Biochemist: How does a binder cover exposed hydrophobic side chains when charged ones sit right beside them? That is the problem at this site on a DUF4180 domain-containing protein from Betaproteobacteria. Our binder is a nanobody, numbered sequentially along its chain.

The target sequence is MTYQILLSGKHRVLEWRGELSDASQAAELISACIGEECARLLIPREALPEAFFQLSSRFAGEFLQKLQNYRLQTAVVIDAQRGYGQRFGEFLREAKRGHYTRLFLERDKAMDWLATC

The starting nanobody is QVQLVESGGALVQPGGSLRLSCAASGFTVSSYNMRWYRQAPGKEREWVATILAPDGFTAYEDSVKGRFTISRDDARNTVYLQMNSLKPEDTAVYYCAKAYSQNFGGDAKESWGQGTQVTVSS

Predicted complex (target, then binder):
Amino acid sequence: MTYQILLSGKHRVLEWRGELSDASQAAELISACIGEECARLLIPREALPEAFFQLSSRFAGEFLQKLQNYRLQTAVVIDAQRGYGQRFGEFLREAKRGHYTRLFLERDKAMDWLATC
Amino acid sequence: QVQLVESGGALVQPGGSLRLSCAASGFTVSSYNMRWYRQAPGKEREWVATILAPDGFTAYEDSVKGRFTISRDDARNTVYLQMNSLKPEDTAVYYCAKAYSQNFGGDAKESWGQGTQVTVSS
């Protein structure tokens, strides 16, 4: 399975289990969410390609914008110990406060946020 | 009051085609996520296809991808399911459903039609 369904509080959360290589794969996640009737996404660190952390690739921006267009509440977990370049660091500070999409350093905090309205 | 009336079900041979219609009243189909489900004898109802408001994004269950197409006609307030390359395993009662919200919420709040029978047999 390229995804699994979890619970956070009383809400169903779709966790993506496949590896991402192209921003257009957002359509696969959207389709899975439609089929599972699930509006909450968890993207674990293991699913993220290197391009996600390179803003010049535009992967992160394009991928996340596509998910946000359908109002999917999306938590992305990234590695707390990884050094991030200056441009991604600026993006990360903004992304921690997003309305539909947020980046987290800890899976537990991501799951807690996905349990909120 | 919301009503959904499915039609177009028939007996067809394998490899054949059908177009199902879902005539809606009491709401505008382009304003809501619309779905097709099916239920074969002795099986649970399963999702087939969805068309999202507002932009018409479509999604399909894996076994029907490339063979089925969901669409809508705003002027007729009708949702369609074009079914091509039909197989015996597509035999089921097909239901049209209106989602209650713009998110992908569950069935408990959806409105359903009465269904139309599709039978694929030689």

Structural biologist: All the structures and binding outcomes here are predictions, and none is a measurement. At the start, the binder's W47, T50, L52, F57, A59 and F104 surround I34 on a target helix. Binder D55 hydrogen-bonds to target Y70, while binder R35, Y37 and E110 lie near E37 in a target loop.

Biochemist: Call the best design at each point the parent sequence. What do F104->L and G105->R do together in CDR3?

Structural biologist: The pair is predicted to bind worse. In the parent sequence, F104 rests against target C33, I34, Y70 and L72, and G105 just grazes target E37. The variant cannot be placed reliably, and this trial does not separate the two mutations.

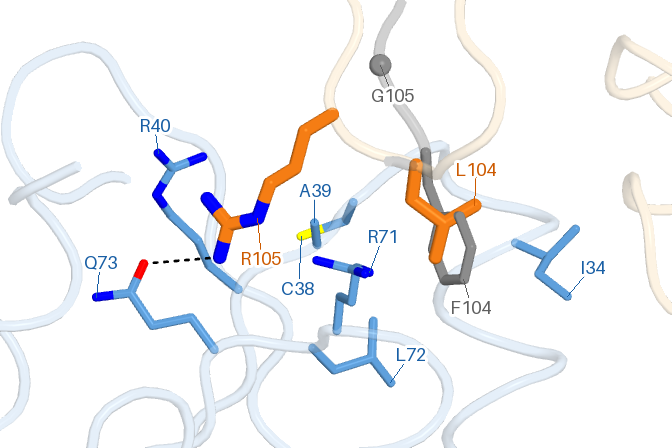
F104->L and G105->R near target I34, C38 and L72, with old side chains gray, new ones orange and target residues blue. Throughout, dashed lines are the polar contacts of just the one model drawn; the text follows the consensus of the predictions, so the two can differ.

Biochemist: What about reversing a CDR3 charge with E110->K?

Structural biologist: That is predicted to boost binding greatly. E110 holds a negative charge close to target E37, whereas K110 forms a salt bridge with it. Exchanging repulsion for attraction is the likely explanation, and K110 joins the parent sequence.

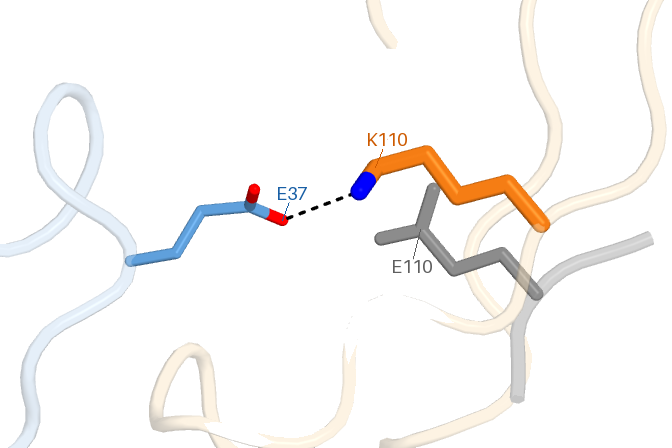
E110->K beside target E37.

Biochemist: And G106->R, in the same loop?

Structural biologist: Predicted binding is about the same, so G106 stays. Both residues make a backbone-to-backbone hydrogen bond with target E37. Binder F104 gains contact with target I30, but the new arginine approaches the like charge of target R12, so the effects may cancel.

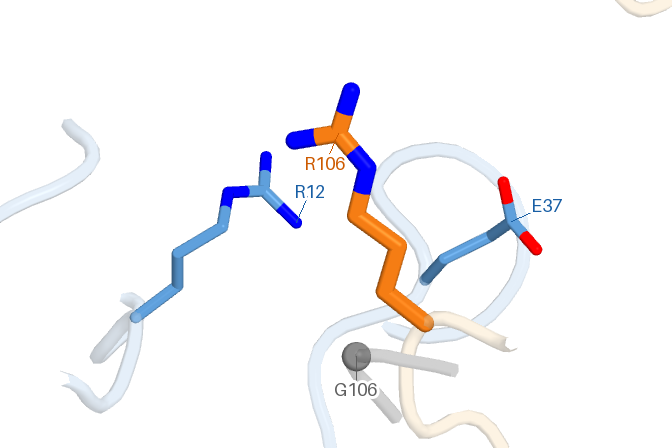
G106->R with target R12 and E37.

Biochemist: How does F57->Y in CDR2 fare alongside F104->V?

Structural biologist: It underperforms the parent sequence in silico. Y57 keeps the contacts with target I30, I34 and Y70. The shorter V104 still reaches target I34, Y70 and L72 but loses C33, and binder G106 loses its backbone bond to target E37. Either mutation could be responsible.

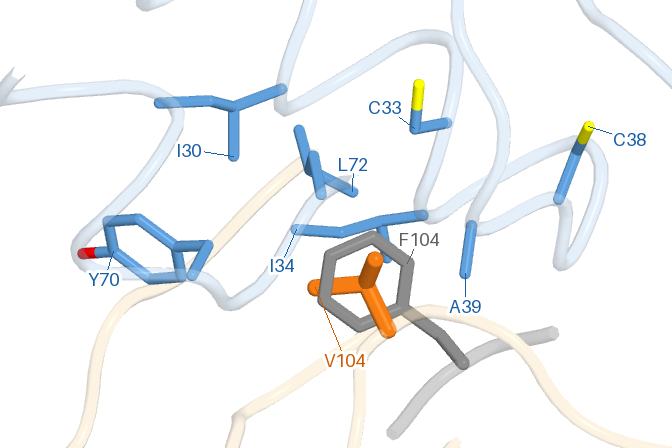
F104->V among target C33, I34, Y70 and L72.

Biochemist: What happens with G105->F?

Structural biologist: The model predicts diminished binding. Where glycine only brushes the target loop, F105 lies against target I30, C33, I34, A39, Y70 and L72. However, binder F104 gives up C33, I34 and L72. The neighboring rings appear to compete for one hydrophobic patch.

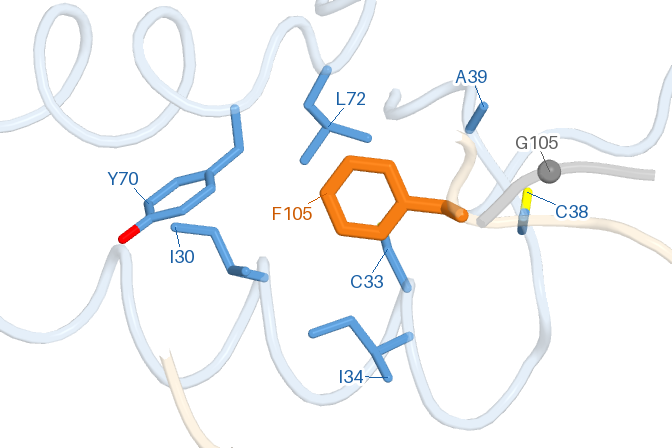
G105->F with target I30, C33, I34, Y70 and L72.

Biochemist: Suppose F57->A is combined with G105->W.

Structural biologist: That variant is predicted to bind far worse, and it has no dependable bound structure. Alanine removes the ring that covers target I30, I34 and Y70, while tryptophan adds bulk beside binder F104. Lost packing and crowding are both plausible causes.

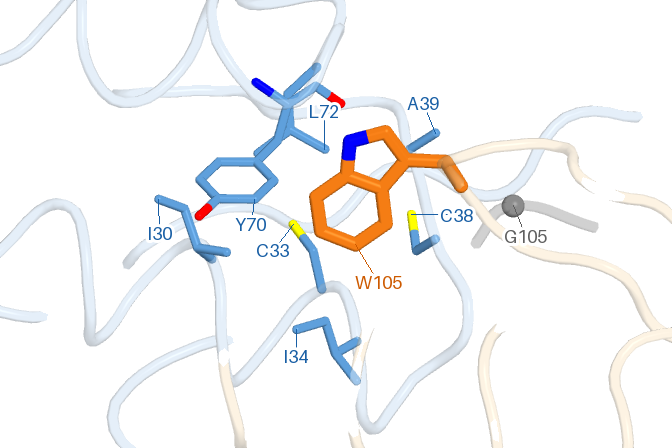
G105->W laid onto the parent sequence's pose, near target I34, Y70 and L72.

Biochemist: What of D55->G in CDR2, with G106->I?

Structural biologist: Together they underperform by a wide margin in silico. Glycine removes the side chain that touches and hydrogen-bonds to target Y70, and isoleucine puts a branched group where the binder backbone meets target E37. The new arrangement is too uncertain to show which matters more.

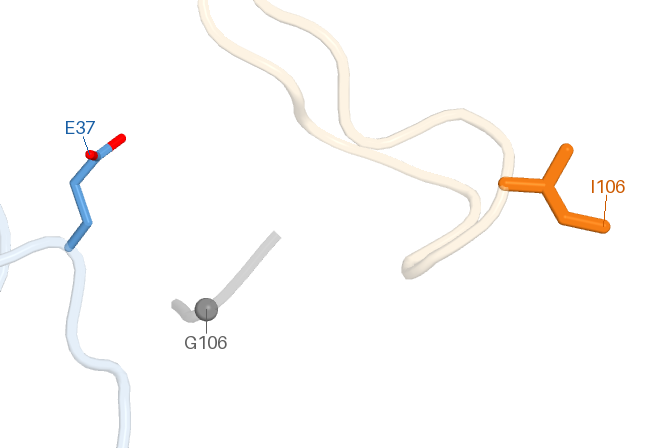
G106->I superimposed on the parent sequence's pose, beside target E37.

Biochemist: Over in CDR1, what does R35->W do?

Structural biologist: It leaves predicted binding essentially unchanged and is not carried forward. R35 makes a salt bridge with target E37 and a hydrogen bond to the backbone of target I34; tryptophan simply leans on I34. The binder also loses the K110 and G106 bonds to E37 and the A59 contact with target S31. New packing may compensate, as binder Y37, P54 and F104 meet target E37, Y70 and A39, respectively. Since the K110 salt bridge is dispensable here, much of that mutation's benefit may come from removing the glutamate.

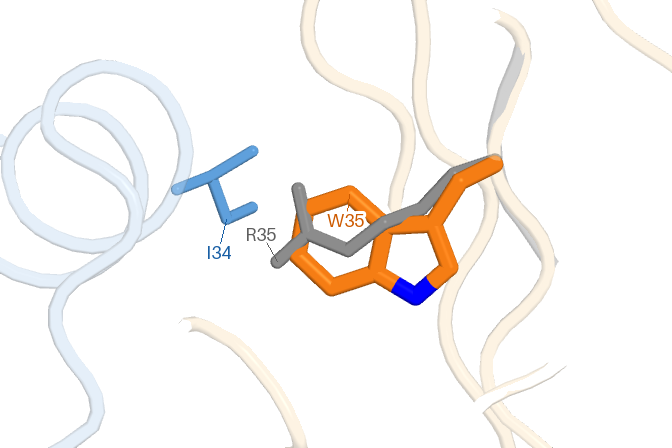
R35->W against target I34, with the old binder laid onto the new pose.

Biochemist: And exchanging acid for amide, D55->N?

Structural biologist: Predicted binding falls sharply. Asparagine still hydrogen-bonds to target Y70 but no longer packs against it, and binder R35 gains a bond to the backbone of target G35. Such modest changes don't explain so large a loss, though aspartate's charge or exact geometry may matter.

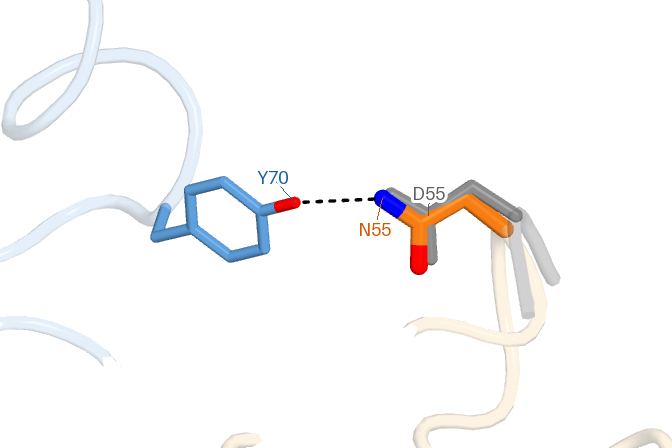
D55->N next to target Y70.

Biochemist: How about D55->F at the same position?

Structural biologist: This too is predicted to bind far worse. No trustworthy pose emerges, but a phenylalanine side chain cannot reproduce aspartate's hydrogen bond to target Y70. Given the asparagine result, the position seems to need more than that bond alone.

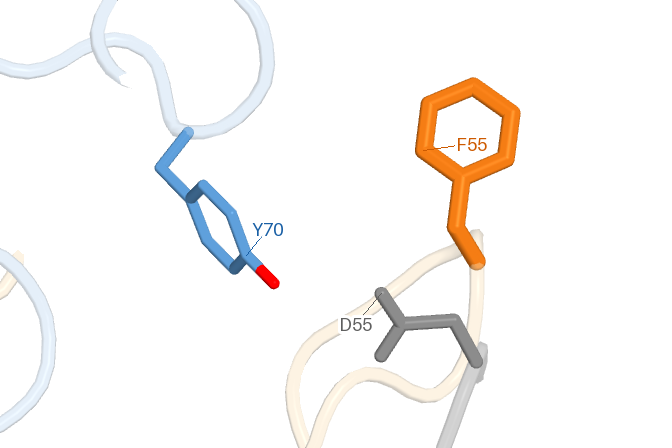
D55->F with target Y70.

Biochemist: What does A59->Q do, further along CDR2?

Structural biologist: It greatly diminishes computed binding. Alanine's methyl group sits against S31 and I34 on the target helix. Glutamine may be too long for that space, although the variant gives no reliable complex in which to check.

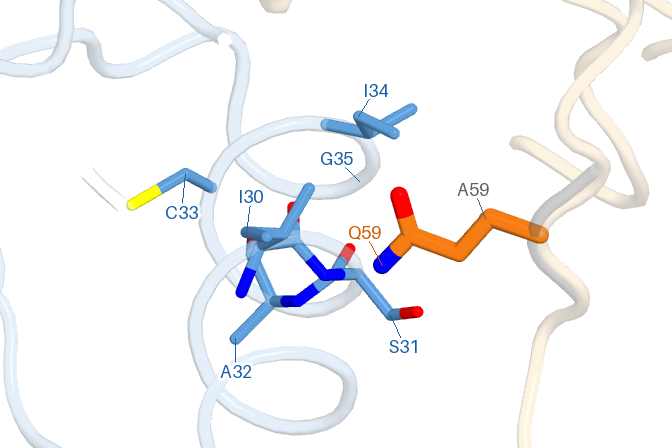
A59->Q laid onto the parent sequence's pose, by target S31 and I34.

Biochemist: Take T50->V and F57->M together, both in CDR2.

Structural biologist: They underperform severely in silico, leaving the binder's placement unresolved. In the parent sequence, both positions touch target I34, and F57 also meets I30 and Y70. Valine replaces a hydroxyl with a methyl, and methionine replaces a flat ring with a flexible chain. Hydrophobicity alone is apparently insufficient at one or both positions.

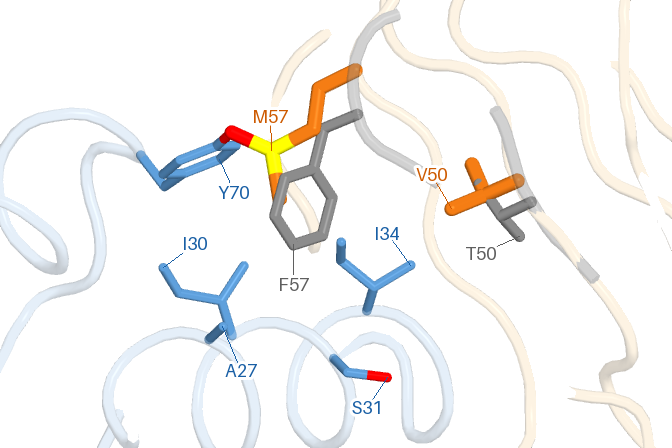
T50->V and F57->M near target I30, I34 and Y70.

Biochemist: What does F57->Y do on its own?

Structural biologist: It is predicted to bind worse. The ring still contacts target I30, I34 and Y70, and binder R35 gains a bond to the target G35 backbone, but binder D55 loses its hydrogen bond to Y70. The added hydroxyl may disturb that neighboring interaction. This mutation could also account for the earlier loss when paired with F104->V.

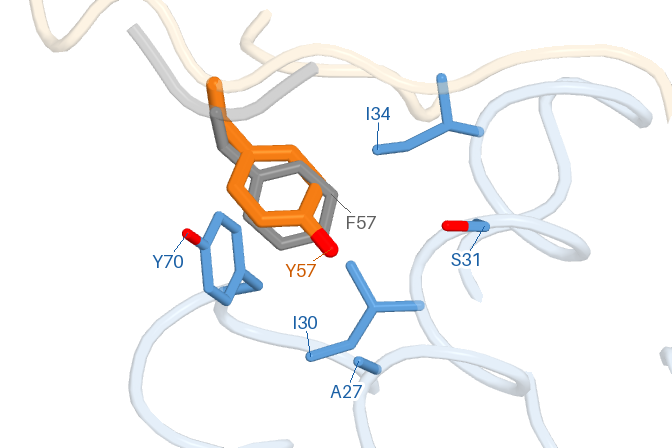
F57->Y among target I30, I34 and Y70.

Biochemist: Back in CDR3, how does F104->R fare?

Structural biologist: Modelled binding is far worse, with no credible docking arrangement. Phenylalanine covers the largely nonpolar surface of target C33, I34, Y70 and L72. Burying arginine there would probably strip water from its charge without supplying a partner.

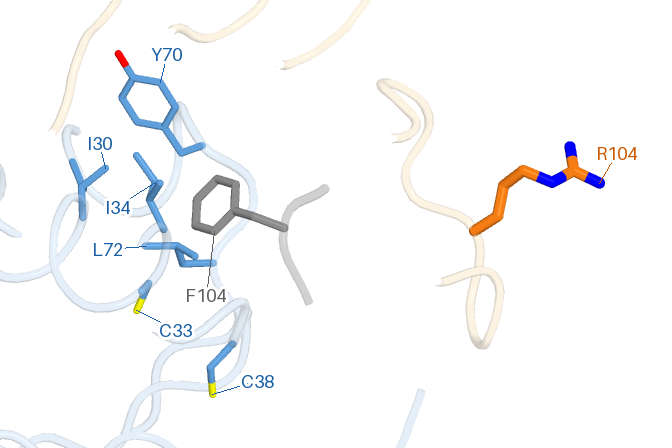
F104->R overlaid on the parent sequence's pose, with target C33, I34, Y70 and L72.

Biochemist: And L52->Y in CDR2, paired with F104->V?

Structural biologist: The combination heavily underperforms in silico. Both original residues touch target I34 and Y70, and their replacements cannot be located with confidence. The earlier variant containing V104 does retain a pose, which casts suspicion on the bulkier Y52, but no trial isolates it.

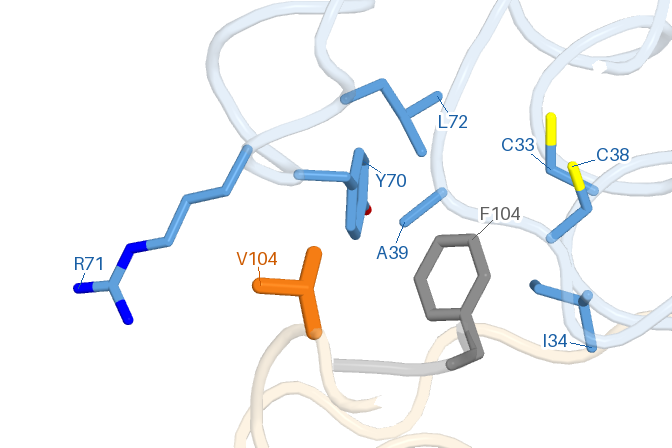
F104->V laid onto the parent sequence's pose, near target I34, Y70 and L72.

Biochemist: What about F104->L alone?

Structural biologist: It outperforms the parent sequence in silico and is carried forward. Leucine gives up target C33 and Y70, keeps I34 and L72, and gains a backbone-to-backbone hydrogen bond with target C38. It may fill the patch while letting the two loops settle together, a bond not seen with valine. That points toward G105->R as the liability in the first trial, although that variant also carries E110.

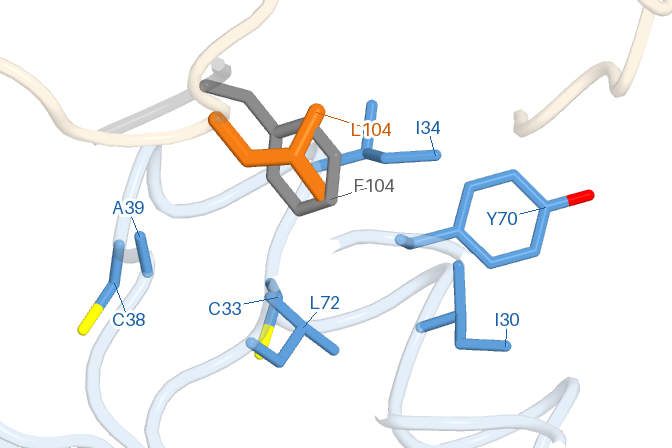
F104->L with target I34, C38 and L72.

Biochemist: From there, what do F57->V and G106->Y give?

Structural biologist: They give a large drop in predicted binding. F57 now spans target A27, I30, I34 and Y70, while valine reaches only Y70. Binder D55 also loses both its packing and its hydrogen bond with Y70. Y106 preserves the backbone bond to target E37, so the visible damage centers on CDR2, though either mutation may contribute.

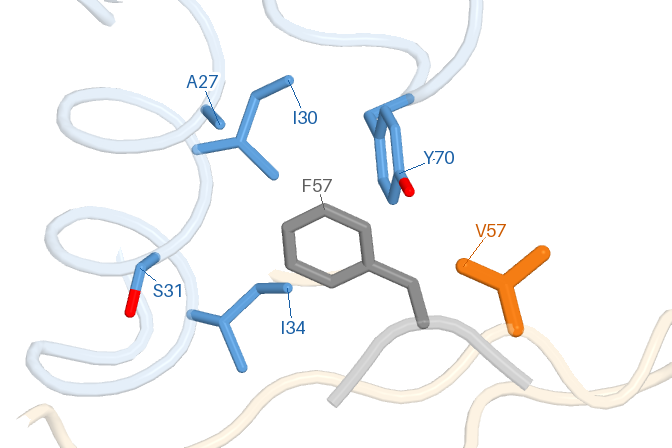
F57->V facing target A27, I30, I34 and Y70.

Biochemist: How does A99->P, near the start of CDR3, turn out?

Structural biologist: It is expected to diminish binding. Neither residue makes lasting contact with the target, yet binder L104 and G106 lose their backbone bonds to target C38 and E37, and framework W47 loses contact with target I34. Proline may reshape the loop from its base.

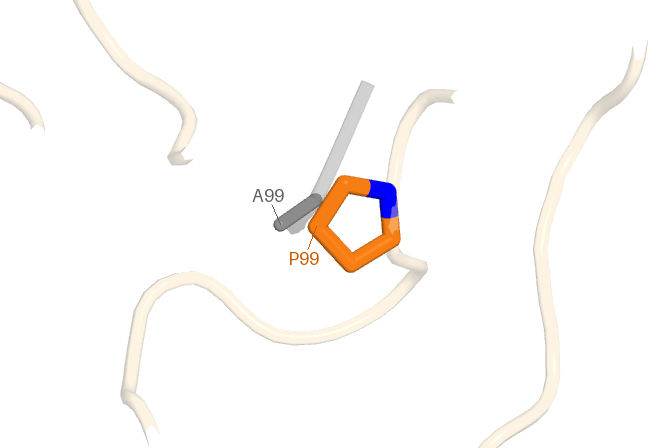
A99->P, with no target residue close enough to be drawn.

Biochemist: And N103->S with G106->P?

Structural biologist: That pair is predicted to bind better and enters the parent sequence. Serine, like asparagine, only skims target A39. Proline has no backbone NH to donate, and position 106 loses its hydrogen bond to target E37, as does binder Y37. The contacts don't explain the gain. Proline might stiffen the loop in a useful shape, but neither mutation can be credited alone.

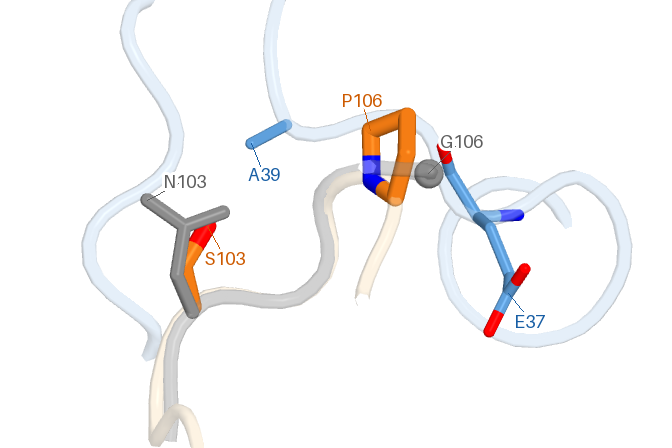
N103->S and G106->P near target E37 and A39.

Biochemist: Which design is best overall?

Structural biologist: The one carrying E110->K, F104->L, N103->S and G106->P. It is predicted to bind far better than the start, with a confidently modelled interface in which binder Q102 also touches and hydrogen-bonds to target R71.

Its sequence is QVQLVESGGALVQPGGSLRLSCAASGFTVSSYNMRWYRQAPGKEREWVATILAPDGFTAYEDSVKGRFTISRDDARNTVYLQMNSLKPEDTAVYYCAKAYSQSLGPDAKKSWGQGTQVTVSS

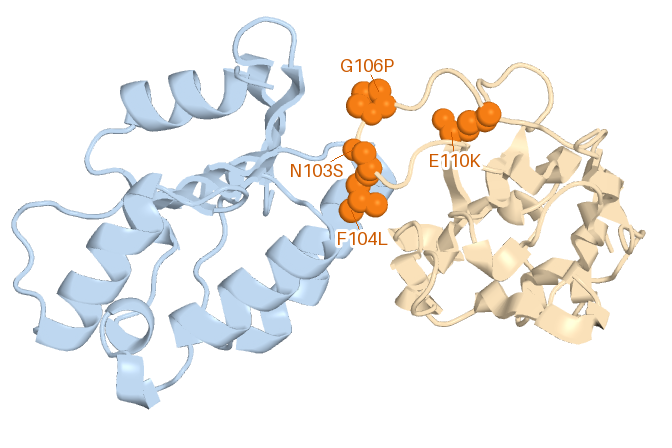
The whole final complex, with the target pale blue, the binder pale orange and side chains that differ from the start as orange spheres.

Biochemist: So what does this target want from a binder?

Structural biologist: The predictions favor a closely fitted, mostly hydrophobic surface around target I34, Y70 and L72. On the binder, that means phenylalanine at 57, leucine at 104 and a small alanine at 59, supported by W47, T50 and L52, with aspartate at 55 to meet target Y70. Near target E37, they favor lysine over glutamate at binder position 110, while 35 accepts arginine or tryptophan. In CDR3, they also favor S103 and P106 as a pair.

They argue against an acid facing target E37, arginine at binder position 104, bulk at 59 or 105, proline at 99, and even conservative replacements of D55 or F57. At this site, a side chain tends to fare best in silico when it fits its own patch and leaves its neighbors' packing intact.